Interviewer: A leucine lies exposed on a strand of our target, the phosphatidylglycerol/phosphatidylinositol transfer protein from Rhizophagus.

The target sequence is: MNILLFIFLFFTTFSSSTYIRRQALSPCVGTFPNEITTYTFTPNPIIIGQTATIHITGKATVPIENGALFNITLFHENQVFHQHSFEFCQMFVIPNGSTCPINGDYDFTINFPAESSTDDPVNTTVESDIRTQIINPDGNILSCIEGKITFHYP

The starting minibinder, 68 residues long, is: QVRYSAATRRRIVEIIRRYQPSPKASDILLRLLNGEEISEEELEDDLADLIEENEDFDYEDFKDLIFG

Predicted starting complex, target first:
């Protein structure tokens, strides 16, 4: 009994370290006219100082117009510590050989430099909450998705 | 819940796009866009850096759109 219990506890300890490779994806609370189906960052964790890949797929029932924002918000302990808005069409649409407005199904991949800063920690891995919104120029929040994202500072 | 006009909502989006505000300033602007009720004092406090860093940002005009 003691040996079997000891082995079981040992295995559960090792298993917990493998969960950090999964990216979790959840719809934001609320109702949105458009759907984000896939939203992933590669590598996982994102390595600060290296280029990451962002893959986004979804369905635009309401067209994503030129001038739409791609807004990324990062949380730590329920506090916003980073937020940045990109122009969705400039960031995703044009580099993938398409044009706004975007109607119907979309599938975009881009490279995103994860730039370092002078005050970054060293050899540190951080898990953060992320919220991403696509917002038309008329202020209509078209879609919203939340998940976990992990950064590694070398 | 507060429902701003289409013109006011467009202005909020333009401010975010043009100025790329700090996380605090961006958060309160997105809360306005979501229809959250925000006091004049809270808005000015959270937009303080945006106001100070951007001389071409007309805060008095924006305040009139939100509270007028």
């Amino acid at each position: 009994m003691n040996i079997l219990l000891f082995i079981f506890l040992f295995f559960t300890t090792f298993s917990s370290s493998t969960y950090i490779r999964r990216q979790a994806l959840s719809p934001c609370v609320g109702t949105f006219p458009n759907e984000i189906t896939t939203y992933t960052f590669t590598p996982n964790p994102i390595i600060i100082g290296q280029t990451a890949t962002i893959h986004i797929t979804g369905k635009a029932t309401v067209p994503i117009e030129n001038g739409a924002l791609f807004n990324i918000t990062l949380f730590h302990e329920n506090q916003v510590f980073h937020q940045h808005s990109f122009e969705f069409c400039q960031m995703f649409v044009i580099p993938n050989g398409s044009t706004c407005p975007i109607n119907g199904d979309y599938d975009f991949t881009i490279n995103f430099p994860a730039e370092s800063s002078t005050d970054d920690p060293v050899n540190t891995t951080v898990e953060s909450d992320i919220r991403t919104q696509i917002i038309n120029p008329d202020g209509n929040i078209l879609s919203c998705i939340e998940g976990k994202i992990t950064f590694h500072y070398p | 819940q507060v429902r701003y006009s289409a013109a006011t909502r467009r202005r909020i989006v333009e401010i975010i796009r043009r100025y790329q505000p700090s996380p605090k300033a961006s958060d309160i602007l997105l809360r306005l866009l979501n229809g959250e009720e925000i006091s004049e004092e809270e808005l000015e406090d959270d937009l303080a850096d945006l106001i100070e860093e951007n001389e071409d940002f007309d805060y008095e005009d924006f305040k009139d759109l939100i509270f007028g």

How do they meet?

Designer: Every structure and outcome here is computed, with nothing measured in an assay. The binder's first helix covers that leucine, target Leu69, and the loop from Pro137 to Gly139. Its second helix reaches target Val80 through Gln83, and Ile135. Each candidate is compared with the parent, the best design so far.

Interviewer: Suppose someone swaps in Leu30→Lys on the second helix. Is that an upgrade?

Designer: No, a large predicted downgrade. Leucine grazes target Asn71, Gln83, Gln133 and Ile135, while the lysine candidate cannot be placed reliably. Partly burying a charge may be the cost.

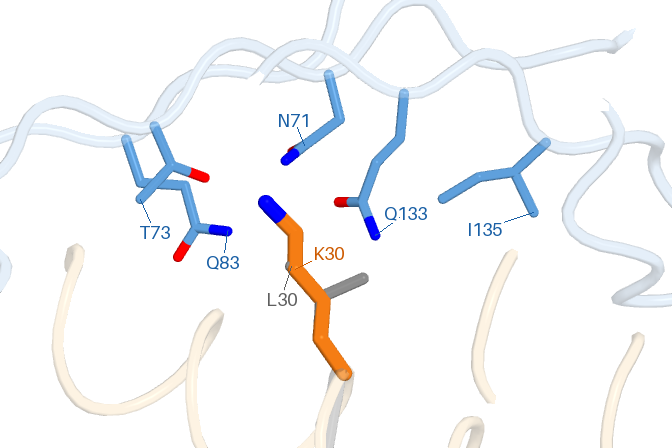
Leu30→Lys overlaid on the parent's pose, with the old side chain gray, the new one orange, and target Asn71, Gln83, Gln133 and Ile135 blue. Only one of the repeated predictions is pictured each time, with dashes for its possible hydrogen bonds; some don't hold up in repeat predictions, and the text doesn't count them.

Interviewer: Should Asp27→Glu, on the same helix, be avoided?

Designer: Not necessarily; it's predicted to be neutral. Both acids touch target Val80. The longer glutamate adds a salt bridge to target Arg131 without evident benefit, so the parent stays.

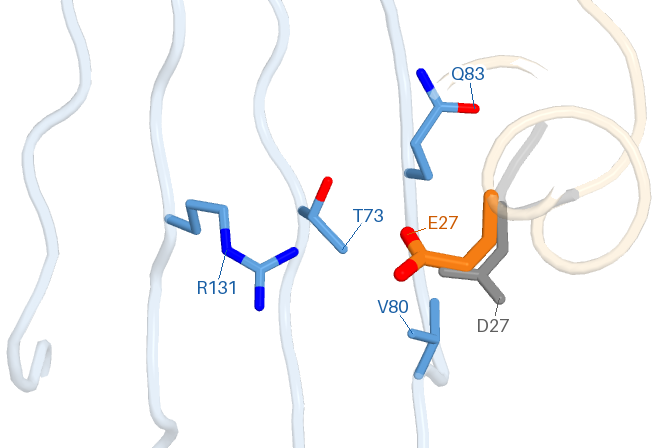
Asp27→Glu with target Val80 and Arg131.

Interviewer: What's your best estimate for Arg17→Lys in the first helix: does it strengthen, weaken or preserve binding?

Designer: Preserves it, by this estimate. Lysine rests against target Leu69 and Glu87, though arginine's salt bridge to Glu87 goes, and binder Leu33 leaves target Ile135. Arginine stays, but its bridge looks dispensable.

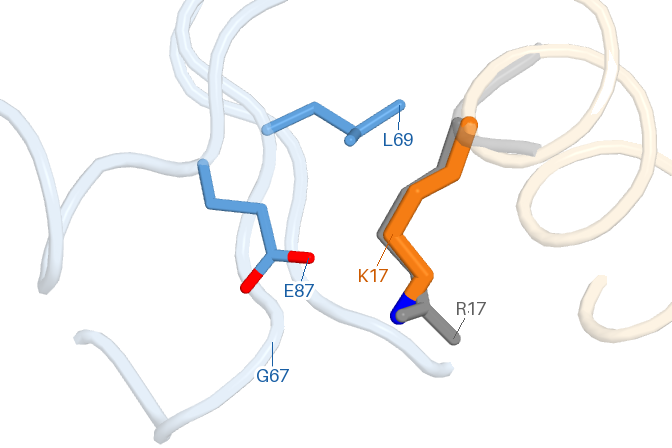
Arg17→Lys with target Gly67, Leu69 and Glu87.

Interviewer: Would Leu30→Phe be an upgrade?

Designer: No, a modelled downgrade. Where leucine makes light contact, the ring presses on target Leu69, Asn71, Gln83, Ser85 and Ile135. But binder Leu33 loses target Ile135 and Gly139, suggesting that the bulk displaces a useful neighbour.

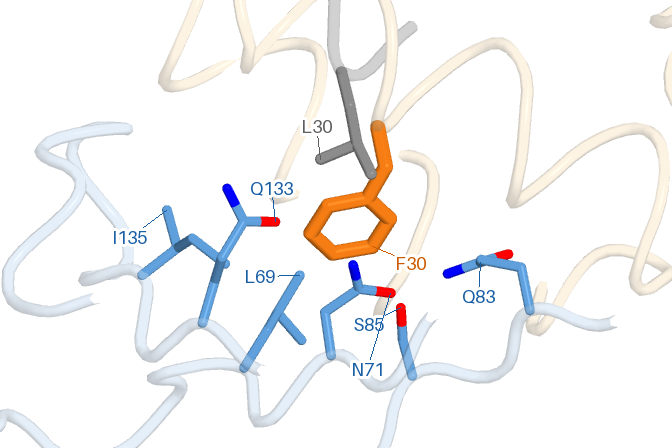
Leu30→Phe with target Leu69, Asn71, Gln83, Ser85 and Ile135.

Interviewer: Should we avoid Arg10→Ile in the first helix?

Designer: Not necessarily; computed binding is about level, and the parent stands. Either side chain lies against target Asp138, so positive charge seems unnecessary here, even beside an acid.

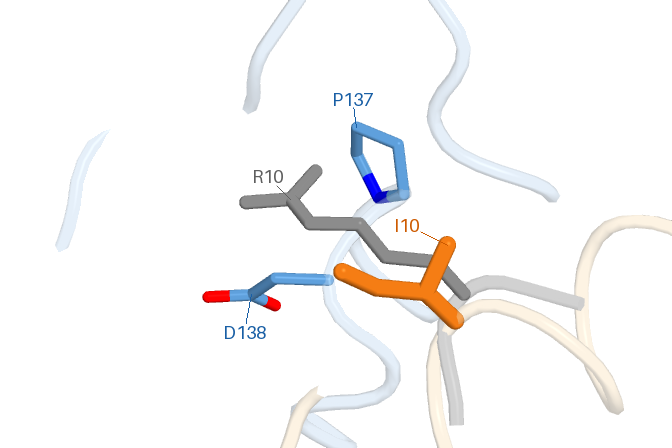
Arg10→Ile with target Pro137 and Asp138.

Interviewer: Does Leu30→Ala strengthen, weaken or preserve binding?

Designer: Weakens it greatly, by this estimate. Alanine only brushes target Asn71, Gln133 and Ile141, no longer reaching Gln83 or Ile135. Binder Asn34 gains contact with target Ile141, but the small methyl group probably leaves a gap.

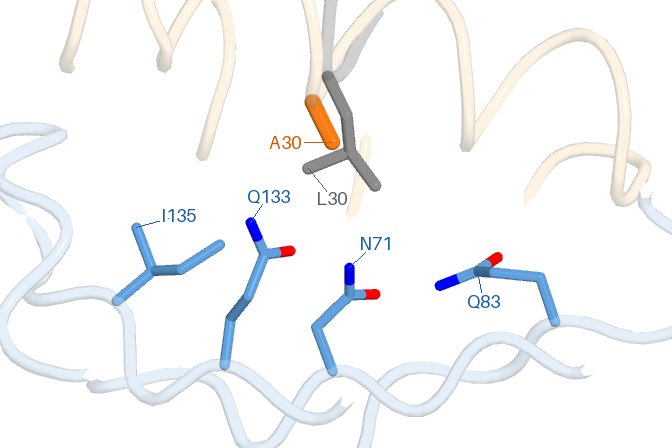
Leu30→Ala with target Asn71, Gln83, Gln133 and Ile135.

Interviewer: Suppose the first helix takes Arg9→Phe. An upgrade?

Designer: No, a steep predicted downgrade. Arginine lies against target Gly139 and hydrogen-bonds to its backbone. With phenylalanine, no dependable bound arrangement emerges, perhaps because the ring cannot donate that bond.

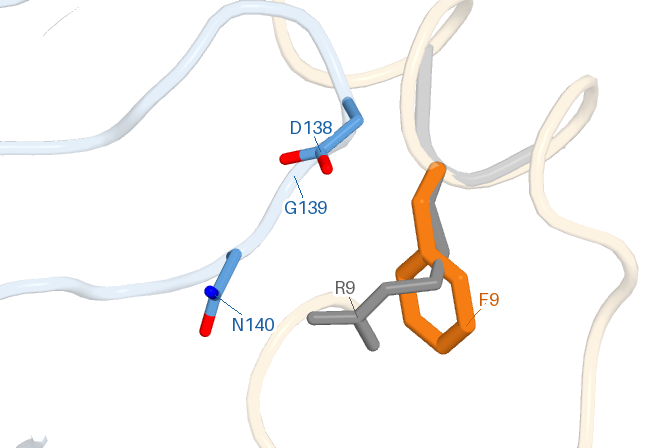
Arg9→Phe overlaid on the parent's pose, with target Asp138, Gly139 and Asn140.

Interviewer: Should Ile16→Leu, further along that helix, be avoided?

Designer: No, it boosts predicted binding and becomes the parent. Both residues touch target Leu69, so the contacts alone don't explain it. Leucine's branching may fit better, and it generally suits helices.

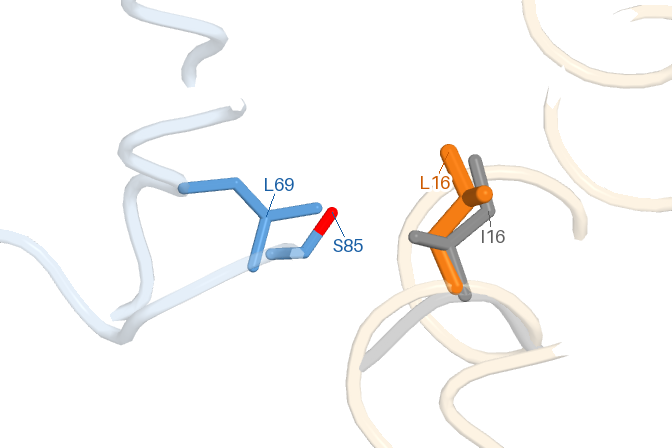
Ile16→Leu with target Leu69 and Ser85.

Interviewer: What's your estimate for Ser26→Met in the second helix?

Designer: It weakens modelled binding. In this parent, serine hydrogen-bonds to target Gln83. Methionine gives up that bond and stretches across target Gln83, His84 and Ser85. Binder Gln20 loses target His84, and binder Pro23 loses target Phe81 and His82, which suggests crowding.

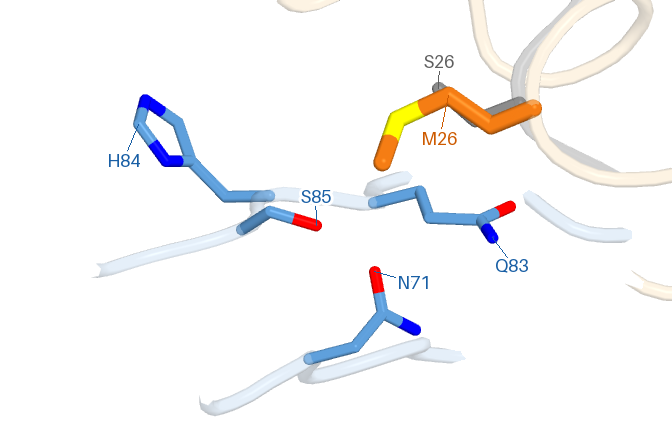
Ser26→Met with target Gln83, His84 and Ser85.

Interviewer: Would Asn34→Gln, later in that helix, be an upgrade?

Designer: Yes, a predicted upgrade, and it carries forward. Asparagine scarcely reaches target Ile141, whereas glutamine settles against it, plausibly thanks to its extra methylene. Binder Pro23 also gains contact with target Val80.

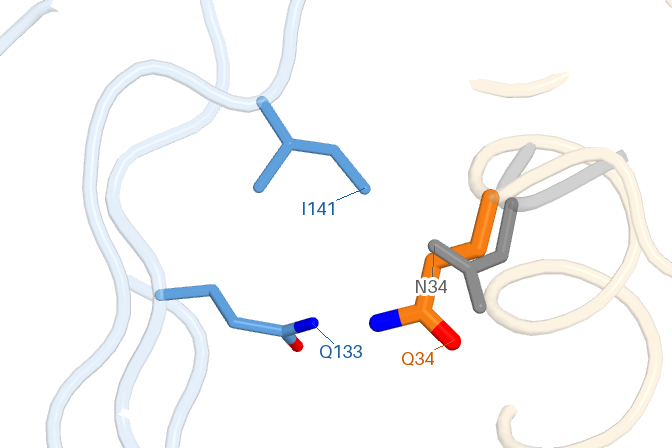
Asn34→Gln with target Gln133 and Ile141.

Interviewer: Is Ser26→Gln a mutation to avoid?

Designer: Yes, expected binding drops sharply. Glutamine still touches target Gln83 but hydrogen-bonds to Ser85 instead. Binder Gln20 loses target His84, and binder Pro23 loses target Val80 and Phe81. As with methionine, length seems to push the neighbours away.

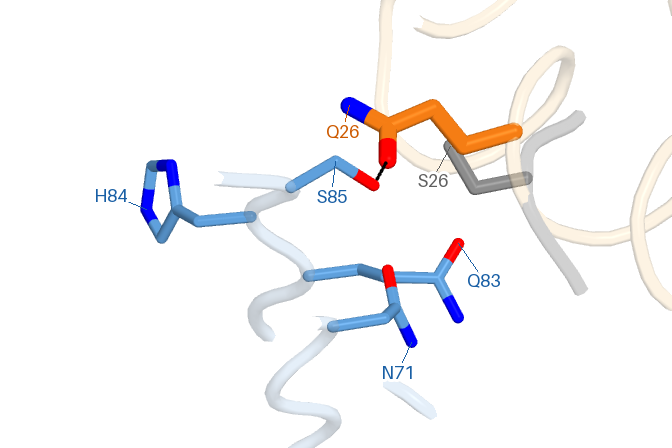
Ser26→Gln with target Gln83, His84 and Ser85.

Interviewer: Does Asp27→Ala leave binding stronger, weaker or unchanged?

Designer: Weaker, by this estimate. Aspartate leans on target Val80, while alanine has no lasting contact. Since glutamate is tolerated, reach, negative charge or both may matter.

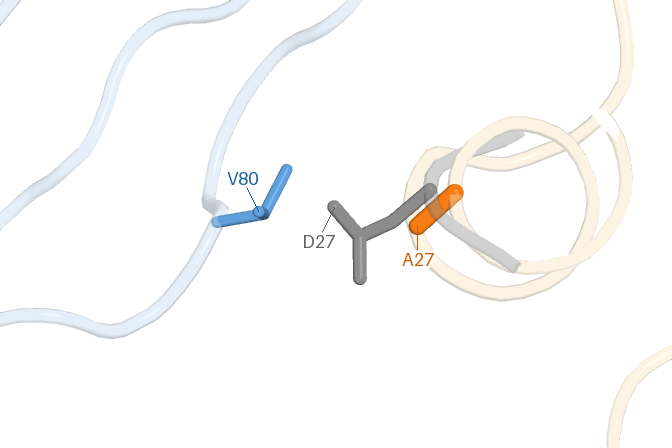
Asp27→Ala with target Val80.

Interviewer: Suppose someone swaps in Arg9→Glu. Is that an upgrade?

Designer: No, a major computed downgrade. Glutamate only skims target Asp138 and Gly139, losing arginine's backbone bond. Like phenylalanine, it lacks a side-chain donor, and Asp138 may also repel it.

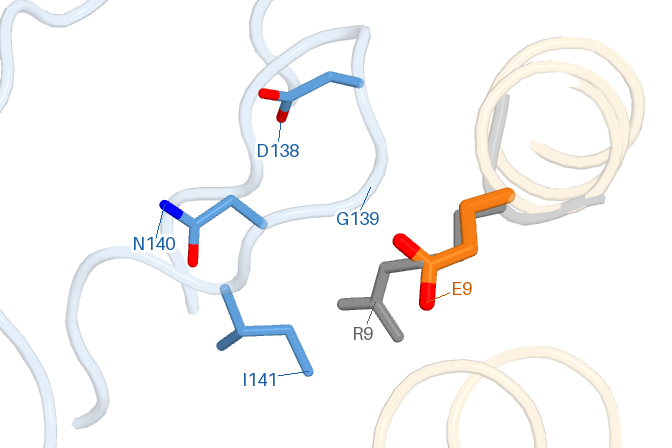
Arg9→Glu with target Asp138 and Gly139.

Interviewer: Should Leu32→Met in the second helix be avoided?

Designer: No, it boosts predicted binding greatly and joins the parent. Neither residue keeps contact with the target, so the interface doesn't explain the gain. Better packing within the binder is only a guess.

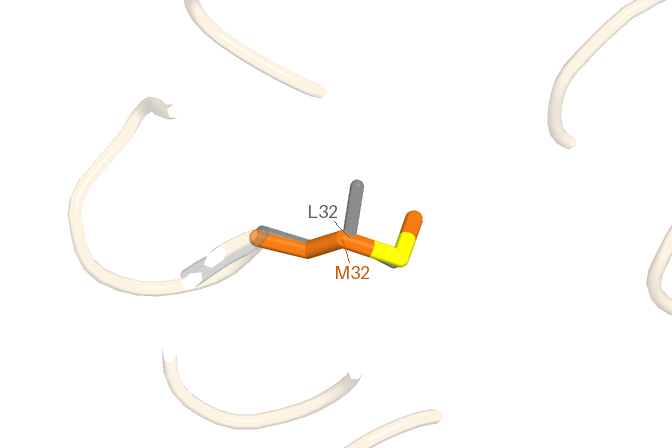
Leu32→Met, with no target residue close enough to draw.

Interviewer: And your estimate for Ser22→Tyr, in the loop between those helices?

Designer: Binding is expected to weaken severely. Neither residue holds onto the target, but binder Gln20 loses its packing and backbone hydrogen bond with target Ser85. The large ring may reshape the loop.

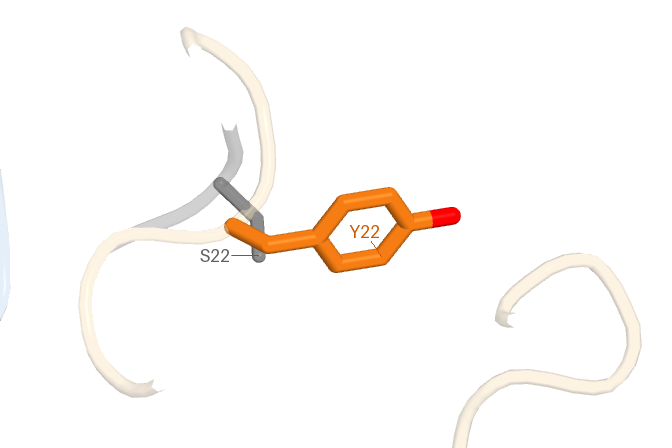
Ser22→Tyr, with no target residue near enough to show.

Interviewer: Would Leu33→Tyr in the second helix be an upgrade?

Designer: No, a large modelled downgrade. Leucine nestles among target Ile135, Gly139 and Ile141, whereas the tyrosine candidate finds no convincing placement. That nonpolar patch probably lacks room for a ring tipped with a hydroxyl.

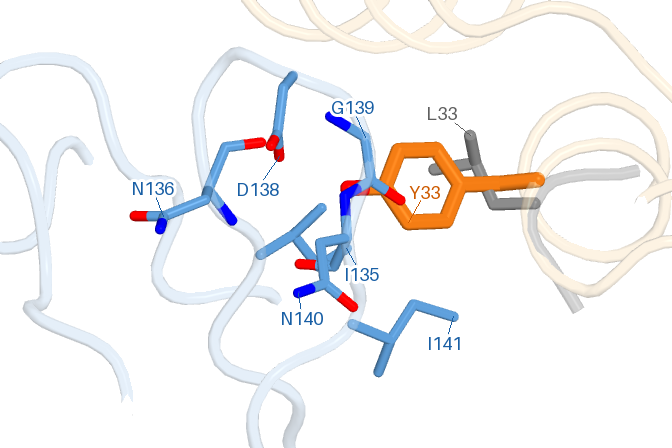
Leu33→Tyr overlaid on the parent's pose, with target Ile135, Gly139 and Ile141.

Interviewer: Should Arg17→Tyr be avoided?

Designer: Not necessarily; the prediction is neutral, so arginine remains. Tyrosine keeps contact with target Leu69 and Glu87, giving up the Glu87 salt bridge and a hydrogen bond to target Gly67's backbone. Binder Pro23 also loses target His82. As with lysine, packing appears sufficient.

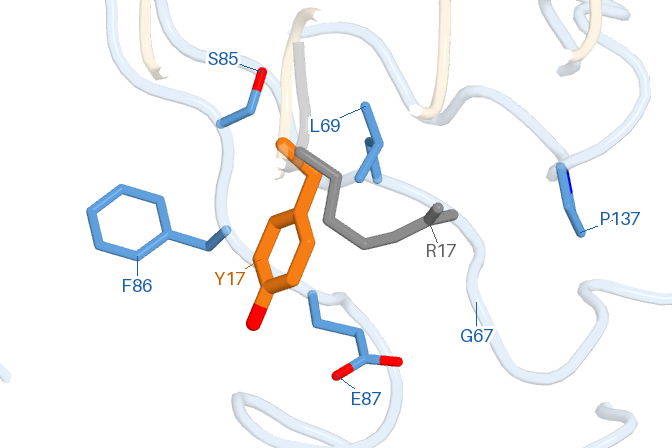
Arg17→Tyr with target Gly67, Leu69 and Glu87.

Interviewer: Which design comes out best overall?

Designer: The one carrying Ile16→Leu, Asn34→Gln and Leu32→Met. Its predicted binding is far better than the starting design's, and its interface is modelled with confidence.

Its sequence is: QVRYSAATRRRIVEILRRYQPSPKASDILLRMLQGEEISEEELEDDLADLIEENEDFDYEDFKDLIFG

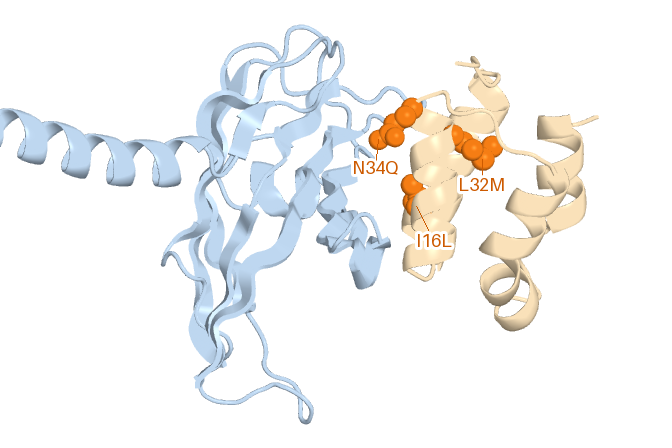
The final complex, with the target pale blue, the binder pale orange, and the side chains from Ile16→Leu, Leu32→Met and Asn34→Gln as orange spheres.

Interviewer: So what does this target want from a binder?

Designer: The predictions favor closely fitted aliphatic side chains over its nonpolar patches. Binder Val13 and Leu16 cover target Leu69, while binder Leu33 fits against target Ile135, Gly139 and Ile141, with binder Gln34 long enough to join it on Ile141. At binder position 30, near target Asn71, leucine does better than the smaller, aromatic and charged alternatives tried.

Along the target strand, they favor a small serine at binder position 26, bonded to target Gln83. That seems to leave binder Pro23 room against target Val80 through His82, and binder Gln20 room to bond with target His84 and Ser85. They also favor arginine at binder position 9 and an acid at 27, although neither is among the final model's steady contacts. Away from the interface, they prefer methionine at 32 and serine over tyrosine at 22. Binder positions 10 and 17 tolerate the replacements tried, all of which keep their packing.

The changes to avoid, by these predictions, are long side chains at 26, rings at 30 or 33, alanine at 27 or 30, lysine at 30, and phenylalanine or glutamate at 9. Extra contact from a bigger side chain seems a poor trade here when it costs the neighbours theirs.